The binder in this study covered a mostly helical surface of a DUF7344 domain-containing protein from Halorussus, where aliphatic and aromatic side chains lay among charged ones. The sequence shown may be just one domain of that protein.

Target: MSDDDFPEDKGELRGVVENDSSIVDRSPSVTADLNTVFSLLSNEHCRYLLYYLVTKEGEVAEIDDAVKGVSKYKAAGEETDKQVNREKVRIELHHSLLPKLRDAEVIDYDQRHGTIRFTGDSALVEWVDHAQHEEVE

Starting nanobody: QVQLQESGGGLVQAGGSLRLSCAASGSTFDGSLYGWYRQAPGKQRELVAVILSGPTEYADSVKGRFTISRDNAKNTVYLQMDSLRPEDTAVYYCNALRLSVSSEHYWGQGTQVTVSS

Backbone model:
């Protein structure tokens, strides 16, 4: 279930989960399902953005800082002396990565203020942490 | 480069069990996201389970009946299929995605599972 039509979503209509034993997240984020996990983790640059965003622990990130974070992971993954082009990273972030994560409902993206907040659930965080350990650590 | 070989398919009665195996060889077993897919005749291939180093996830249609697991000492990924139903009849494919290199998928040749009523 996608809910990306609210660029400045305040989330006031979200309810509290009613059952402990069968908790259903009423948030539009369903980021732990099979297809979402696979889609996001299959994309190298999506993984880099997720690695960065998870370090923010739910705090708002500036897009400029996300560009730096993704660029750092790209530089660590390169086998050559190639220079990471931050402007190309910024373009990819705006035209591909942020829309993909927003469509998957794993971020709140405030285009007007240039800010991002990770909204994935703890299950997605676990997947991202394991992927980071395997790929980077 | 990962090379994958599935085994363990066959004919089984509804309510029965099978265990599929996916033996991985080549570059490395570690650092890969493994998945089991299935494709019934005339249908699109669908993902049924994935595993990384620890976390697993399943399609709703198989939760509680299928268990994906891995044995790092044997470089093998398993799919334990219990309480099988005729609608589980399909060719089952193992897939590997290596996280530390390109996003290329590696596929096995598939193993047939047929569940009779």
């Amino acid at each position: 279930m996608s809910d990306d039509d609210f660029p400045e979503d305040k989330g006031e209509l979200r309810g509290v989960v009613e059952n402990d034993s069968s908790i259903v997240d009423r948030s539009p984020s369903v980021t732990a399902d099979l297809n979402t996990v696979f889609s996001l983790l299959s994309n190298e640059h999506c993984r880099y953005l997720l690695y960065y965003l998870v370090t923010k622990e739910g705090e708002v990130a500036e897009i400029d800082d996300a560009v730096k974070g993704v660029s750092k992971y790209k530089a660590a993954g390169e086998e050559t002396d190639k220079q990471v082009n931050r402007e190309k990273v910024r373009i990819e972030l705006h035209h591909s990565l942020l829309p993909k994560l927003r469509d998957a409902e794993v971020i709140d993206y405030d285009q007007r203020h240039g800010t991002i907040r990770f909204t994935g659930d703890s299950a997605l965080v676990e997947w991202v942490d394991h992927a980071q350990h395997e790929e980077v650590e | 480069q990962v090379q994958l070989q599935e085994s363990g398919g066959g004919l089984v009665q509804a309510g029965g069990s099978l265990r599929l195996s996916c033996a991985a060889s080549g570059s490395t077993f570690d650092g890969s996201l493994y998945g089991w897919y299935r494709q019934a005749p005339g249908k699109q291939r669908e993902l049924v389970a994935v595993i990384l180093s620890g976390p697993t996830e399943y399609a709703d249609s198989v939760k509680g009946r299928f268990t994906i697991s891995r044995d790092n000492a044997k470089n093998t990924v398993y799919l334990q299929m219990d309480s099988l139903r005729p609608e589980d009849t399909a060719v089952y494919y193992c897939n590997a995605l290596r996280l530390s290199v390109s996003s290329e998928h590696y596929w096995g040749q598939g193993t047939q599972v047929t569940v009779s009523s």

All structures and outcomes here were computed, and none rested on a binding measurement. Each candidate was made from the best design so far, the incumbent, and compared with it. Mutations always refer to the nanobody, whose residues are numbered sequentially along its chain, not by an antibody scheme.

The first candidate, R98→P in CDR3, ranked higher and became the incumbent. Neither arginine nor proline touched the target consistently. Nearby, the binder's S103 traded a hydrogen bond to the backbone of target S42 for one to target R47, while binder L33 lost its packing against target W127. Proline restricts the backbone, so it may have helped indirectly by shaping the loop.

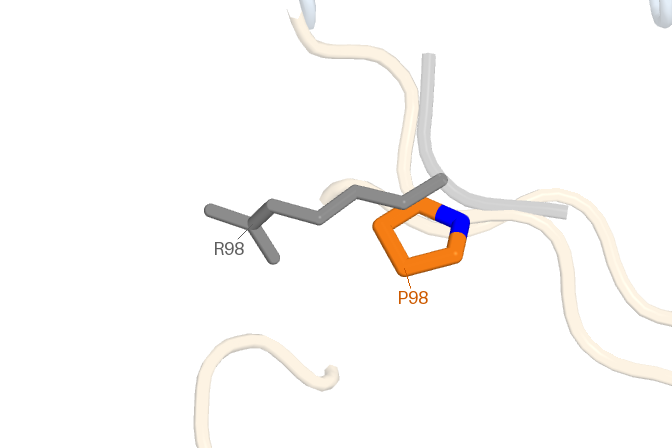
R98→P, with the old binder laid onto the new pose and no target residue near enough to draw; close-ups show old side chains in gray, new ones in orange and target residues in blue. Dashes in these pictures mark polar contacts in a single prediction; only those that persist from model to model count as bonds in the text.

H105→Q, also in CDR3, left the ranking essentially unchanged and was not kept. Glutamine lay against target F38 as histidine had, and binder L33 regained target W127. The histidine ring was apparently dispensable for this contact.

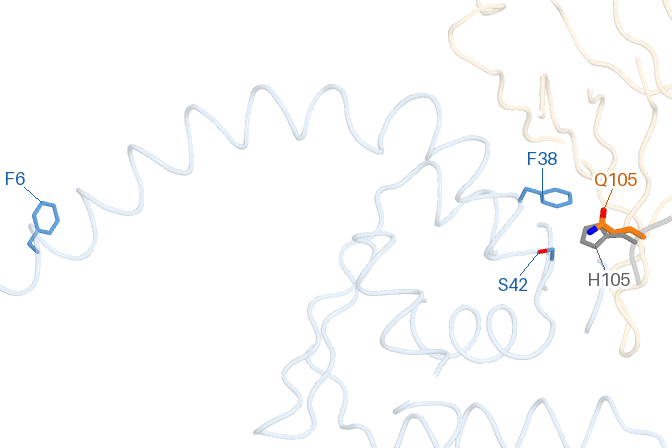
H105→Q with target F6, F38 and S42.

With L99→D in CDR3, the design became far less likely to bind, by the model. Leucine had rested against target R47, A131 and E135, whereas the mutant could not be placed reliably. Aspartate might seem a natural partner for arginine, but it probably sacrificed nonpolar contact while bringing a negative charge close to the target's glutamates.

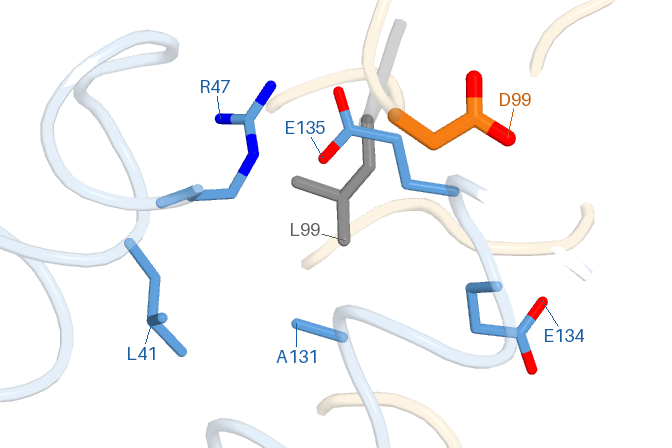
L99→D laid onto the earlier pose, with target L41, R47, A131, E134 and E135.

Y34→F in CDR1 ranked about level with the incumbent, which stayed. The mutation removed only a hydroxyl, and neither ring made lasting contact with the target.

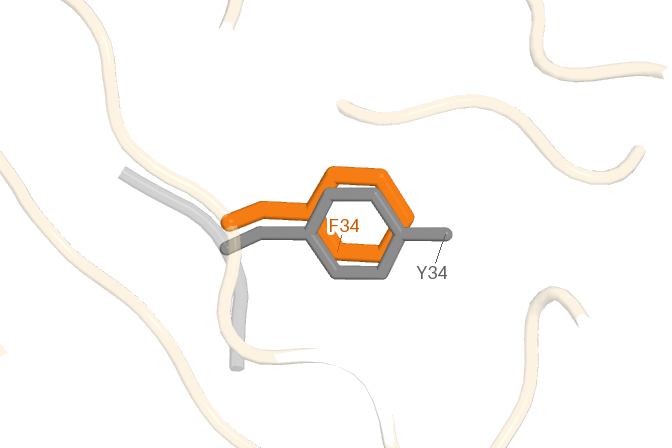
Y34→F, with no target residue close enough to draw.

The next candidate combined L33→Y and Y34→R in CDR1, P55→V in CDR2 and S103→T in CDR3, and ranked far lower. In the incumbent, binder L33 had packed against target F38, P55 had met target W127 and H130, and S103 had hydrogen-bonded to target R47. No dependable pose emerged, and the loss could not be assigned to any one mutation.

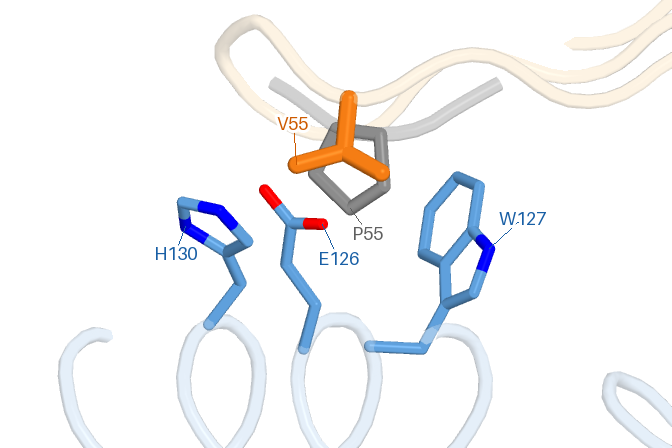
P55→V with target E126, W127 and H130.

G35→D, in CDR1, ranked much worse. The glycine had no persistent target contact, yet replacing it left the model without a convincing complex. Lost contacts could not explain this, though there may have been no room for a charged side chain so near target F38.

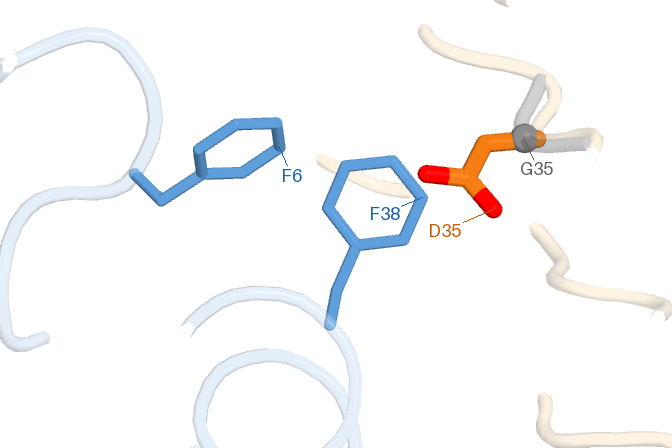
G35→D laid onto the earlier pose, with target F6 and F38.

V50→N in CDR2 also fell far down the ranking. Valine had sat against the hydrophobic cluster of target L34, F38 and W127, and with asparagine the pose became uncertain. The two residues are similar in size, so the likely cost was burying a polar amide among side chains that offered it few hydrogen bonds.

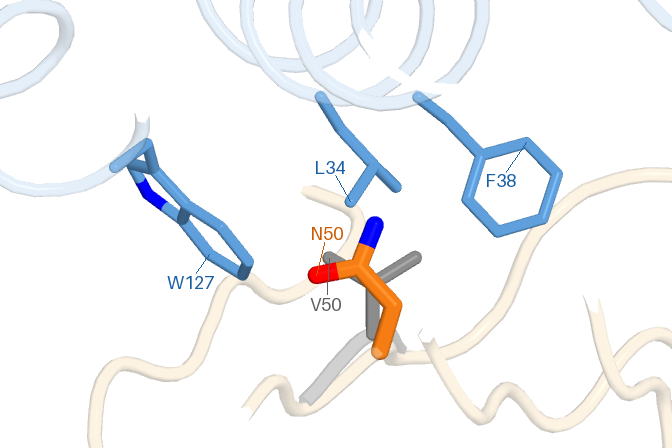
V50→N laid onto the earlier pose, with target L34, F38 and W127.

P55→L in CDR2 ranked neither better nor worse to any real degree, and was set aside. Leucine preserved proline's packing on target W127 and H130 and extended it to E126. Elsewhere, binder L33 picked up target L41, while binder S53 lost a hydrogen bond to target H130. A wider reach did not by itself make a better design.

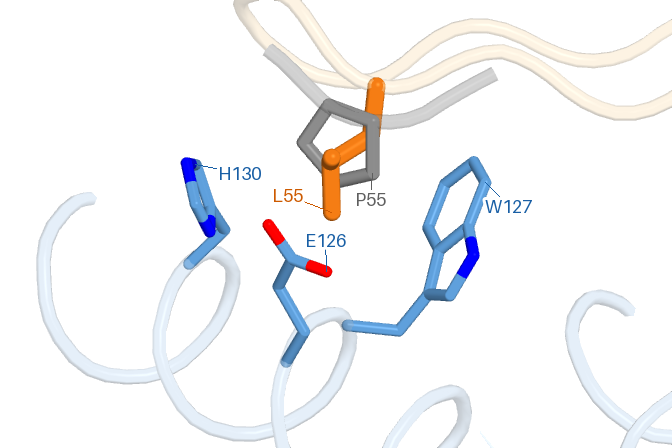
P55→L with target E126, W127 and H130.

By the model, L52→Y in CDR2 made binding much less likely. Leucine had fitted against target W127, H130 and A131, but the tyrosine variant found no trustworthy pose. A long, rigid ring was plausibly too much for a spot pressed against a helix.

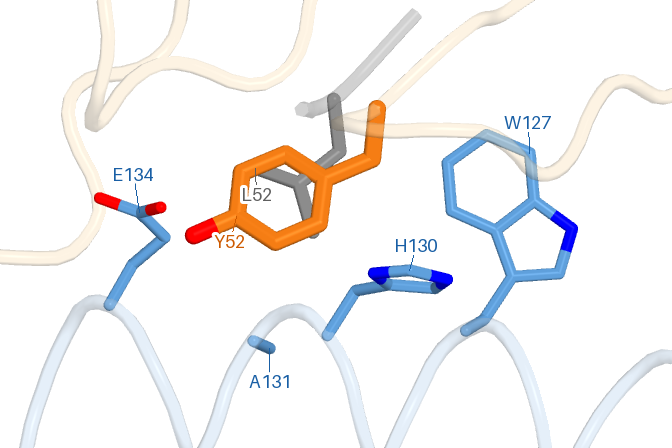
L52→Y with target W127, H130, A131 and E134.

A59→M in CDR2 made no appreciable difference to the ranking and was not retained. Methionine only grazed target L34, just as alanine had, so its extra length appeared to go unused. Binder S103 also lost its hydrogen bond to target R47, at no evident cost.

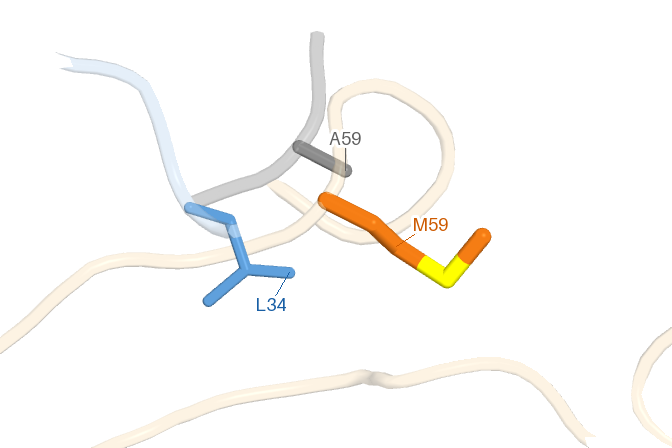
A59→M with target L34.

E57→M, in CDR2, ranked better and joined R98→P in the incumbent. Glutamate had packed only against target L34, whereas methionine also reached D33, V37 and W127. A flexible, nonpolar chain probably suited this largely hydrophobic patch, and it removed a negative charge from the vicinity of target D33.

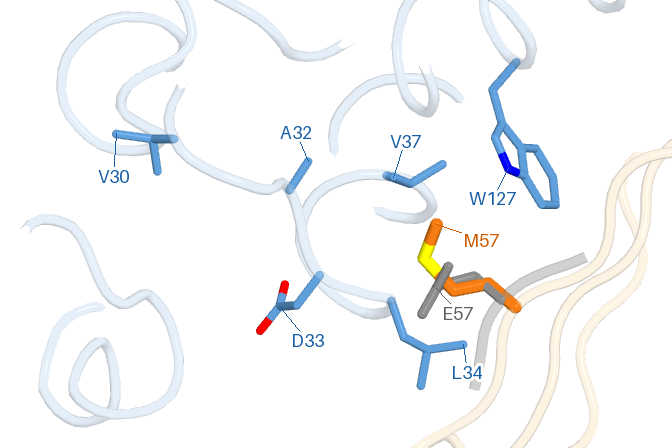
E57→M with target V30, A32, D33, L34, V37 and W127.

M57→F, at the same position, ranked far worse. Phenylalanine held on to target L34 and W127 but missed D33 and V37. Binder P55 gained target E126, but across the interface binder L99 lost target E135 and binder S102 lost its backbone hydrogen bond to target E44. Hydrophobicity was evidently not enough, and the stiff ring may have shifted the whole nanobody.

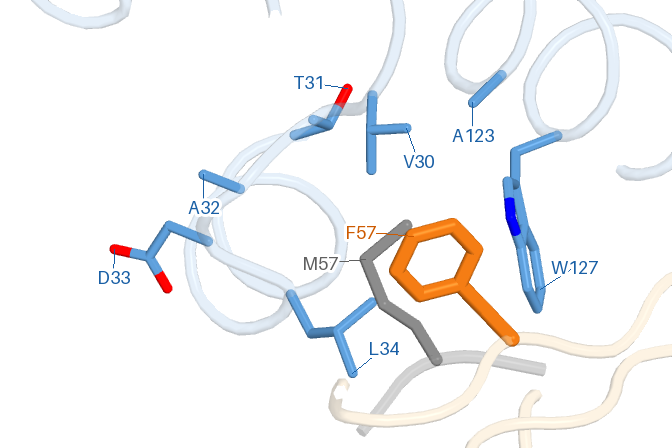
M57→F with target V30, T31, A32, D33, L34, A123 and W127.

Together, G31→K in CDR1, L52→G and Y58→W in CDR2, and L99→Y in CDR3 ranked much lower. Glycine gave up leucine's packing on target W127, H130 and A131, merely brushing W127. Tyrosine at 99 kept target R47 and A131 but exchanged E135 for E134. The lysine found no regular partner, and position 58 remained marginal. New hydrogen bonds, from binder S53 to target E134 and binder S103 to the backbone of target S42, did not compensate. The gap at 52 was a reasonable suspect, though it was never tested alone.

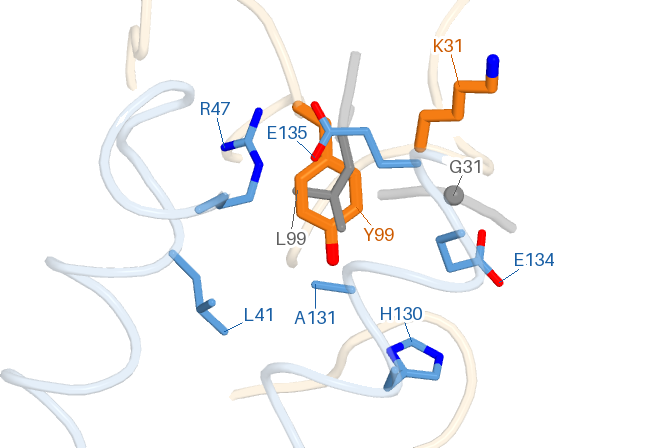
L99→Y and G31→K with target L41, R47, H130, A131, E134 and E135.

A candidate carrying L33→H in CDR1, T56→S and Y58→F in CDR2, and N95→Y in CDR3 was far less likely to bind, by the model. Its placement was unreliable. Binder L33 had by now been packing against target F38, L41 and W127, while the other mutated residues had only skimmed the target. A polar histidine in that cluster, or a bulky tyrosine near target F38, could have been responsible, but the effects were inseparable.

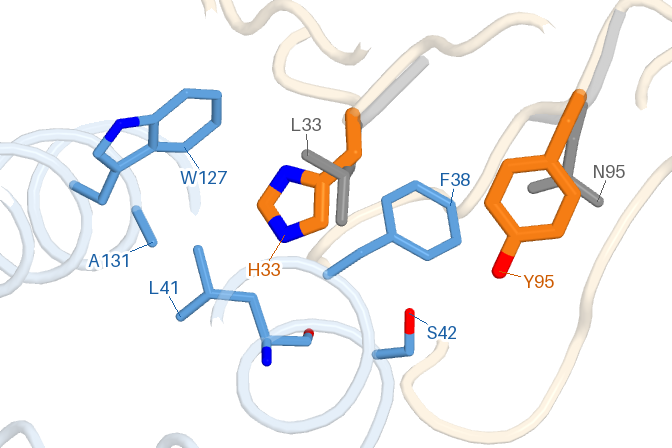
L33→H and N95→Y laid onto the earlier pose, with target F38, L41, S42, W127 and A131.

S53→L in CDR2 ranked lower than the incumbent. Both side chains lay against target E134, so the contacts offered little explanation. A small hydroxyl-bearing residue may simply be a better neighbour for a carboxylate than a hydrocarbon is.

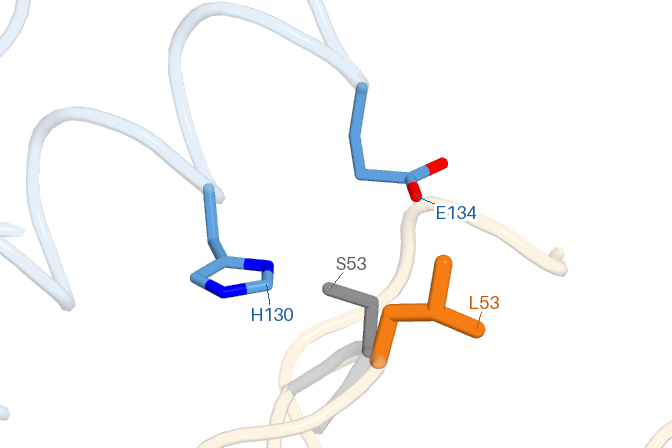
S53→L with target H130 and E134.

T56→I in CDR2, with N95→D, S100→T and S102→G in CDR3, ranked much the same, so the incumbent stood. Isoleucine still hardly touched target W127, while the aspartate settled against target F38 and binder A59 against target L34. Threonine lost serine's backbone hydrogen bond to target R47. Glycine kept the one to target E44, which needed no side chain. Small gains and losses may have cancelled.

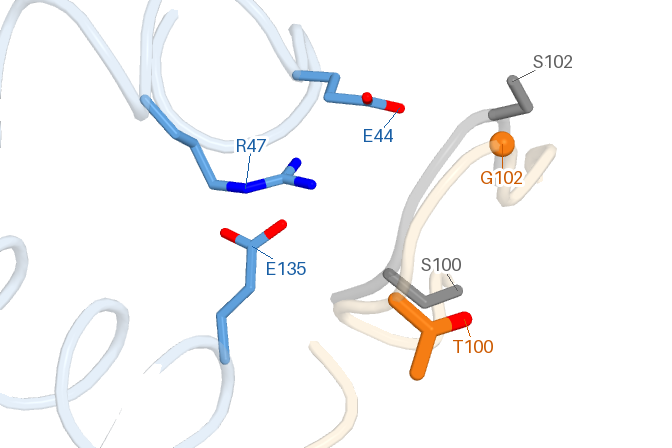
S100→T and S102→G with target E44, R47 and E135.

M57→V in CDR2 ranked worse. Like phenylalanine, valine retained target L34 and W127 without reaching D33 or V37. Of the residues tried here, methionine alone seemed to combine the necessary length, flexibility and nonpolar character.

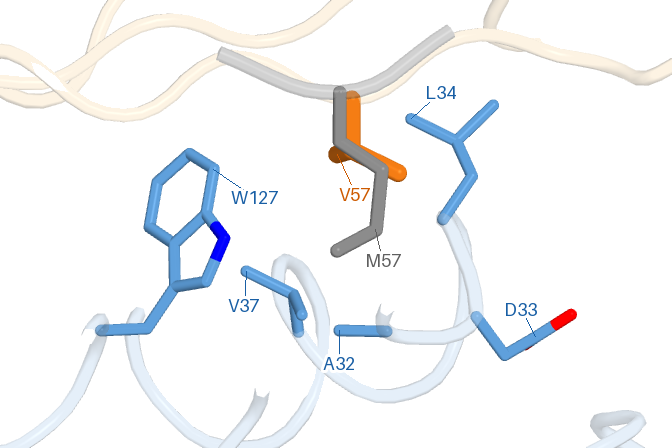
M57→V with target A32, D33, L34, V37 and W127.

Y34→V in CDR1, G54→T and P55→L in CDR2, and S102→G in CDR3 together ranked higher, and all were carried forward. Leucine again added target E126 to W127 and H130, and G102 kept the backbone hydrogen bond to target E44. Binder positions 34 and 54 still only brushed target F38 and H130, respectively. Binder A59 gained packing on target L34, but binder S53 lost target E134, binder S100 lost its hydrogen bond to target R47, and binder D30 came near the like-charged target E134. These contacts did not clearly explain the gain. P55→L had been neutral alone, and no single mutation could be credited.

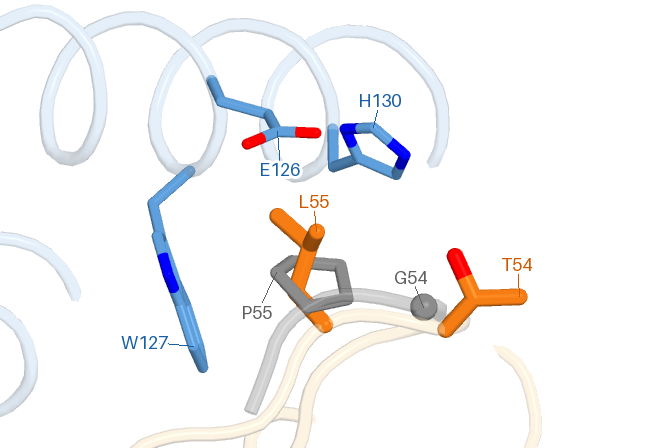
P55→L and G54→T with target E126, W127 and H130.

That candidate was the best overall, ranking far above the start with a confidently predicted interface. It carried Y34→V, G54→T, P55→L, E57→M, R98→P and S102→G.

Final nanobody: QVQLQESGGGLVQAGGSLRLSCAASGSTFDGSLVGWYRQAPGKQRELVAVILSTLTMYADSVKGRFTISRDNAKNTVYLQMDSLRPEDTAVYYCNALPLSVGSEHYWGQGTQVTVSS

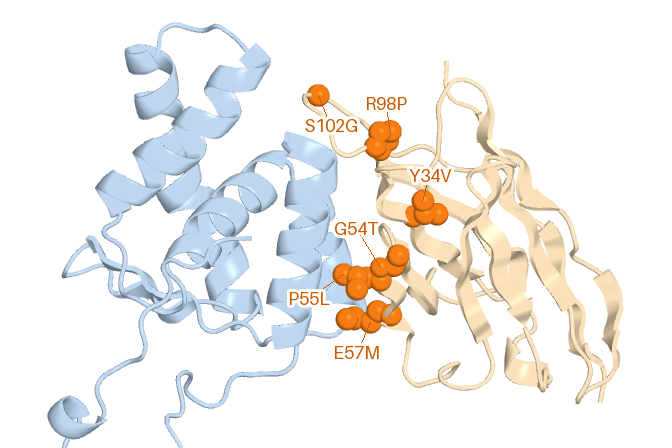
The final complex, with the target in pale blue, the binder in pale orange and side chains that differ from the start as orange spheres.

The predictions favored a binder that covered the target's L34, F38 and W127 with well-fitted nonpolar side chains. Binder L33 and V50 did so, supported by framework residues Y37 and L47, and flexible M57 extended the cover to target D33 and V37. Leucine suited binder position 52, against target W127, H130 and A131, and position 99, against target R47, A131 and E135. Proline or leucine served at 55. The model also preferred proline to arginine at 98, serine to leucine at 53, and glycine to aspartate at 35, while either serine or glycine at 102 supplied the backbone hydrogen bond to target E44. The changes to avoid, on these predictions, were a polar amide at 50, a negative charge at 35 or 99, an aromatic ring at 52 or 57, and a side chain at 57 too short to span its patch.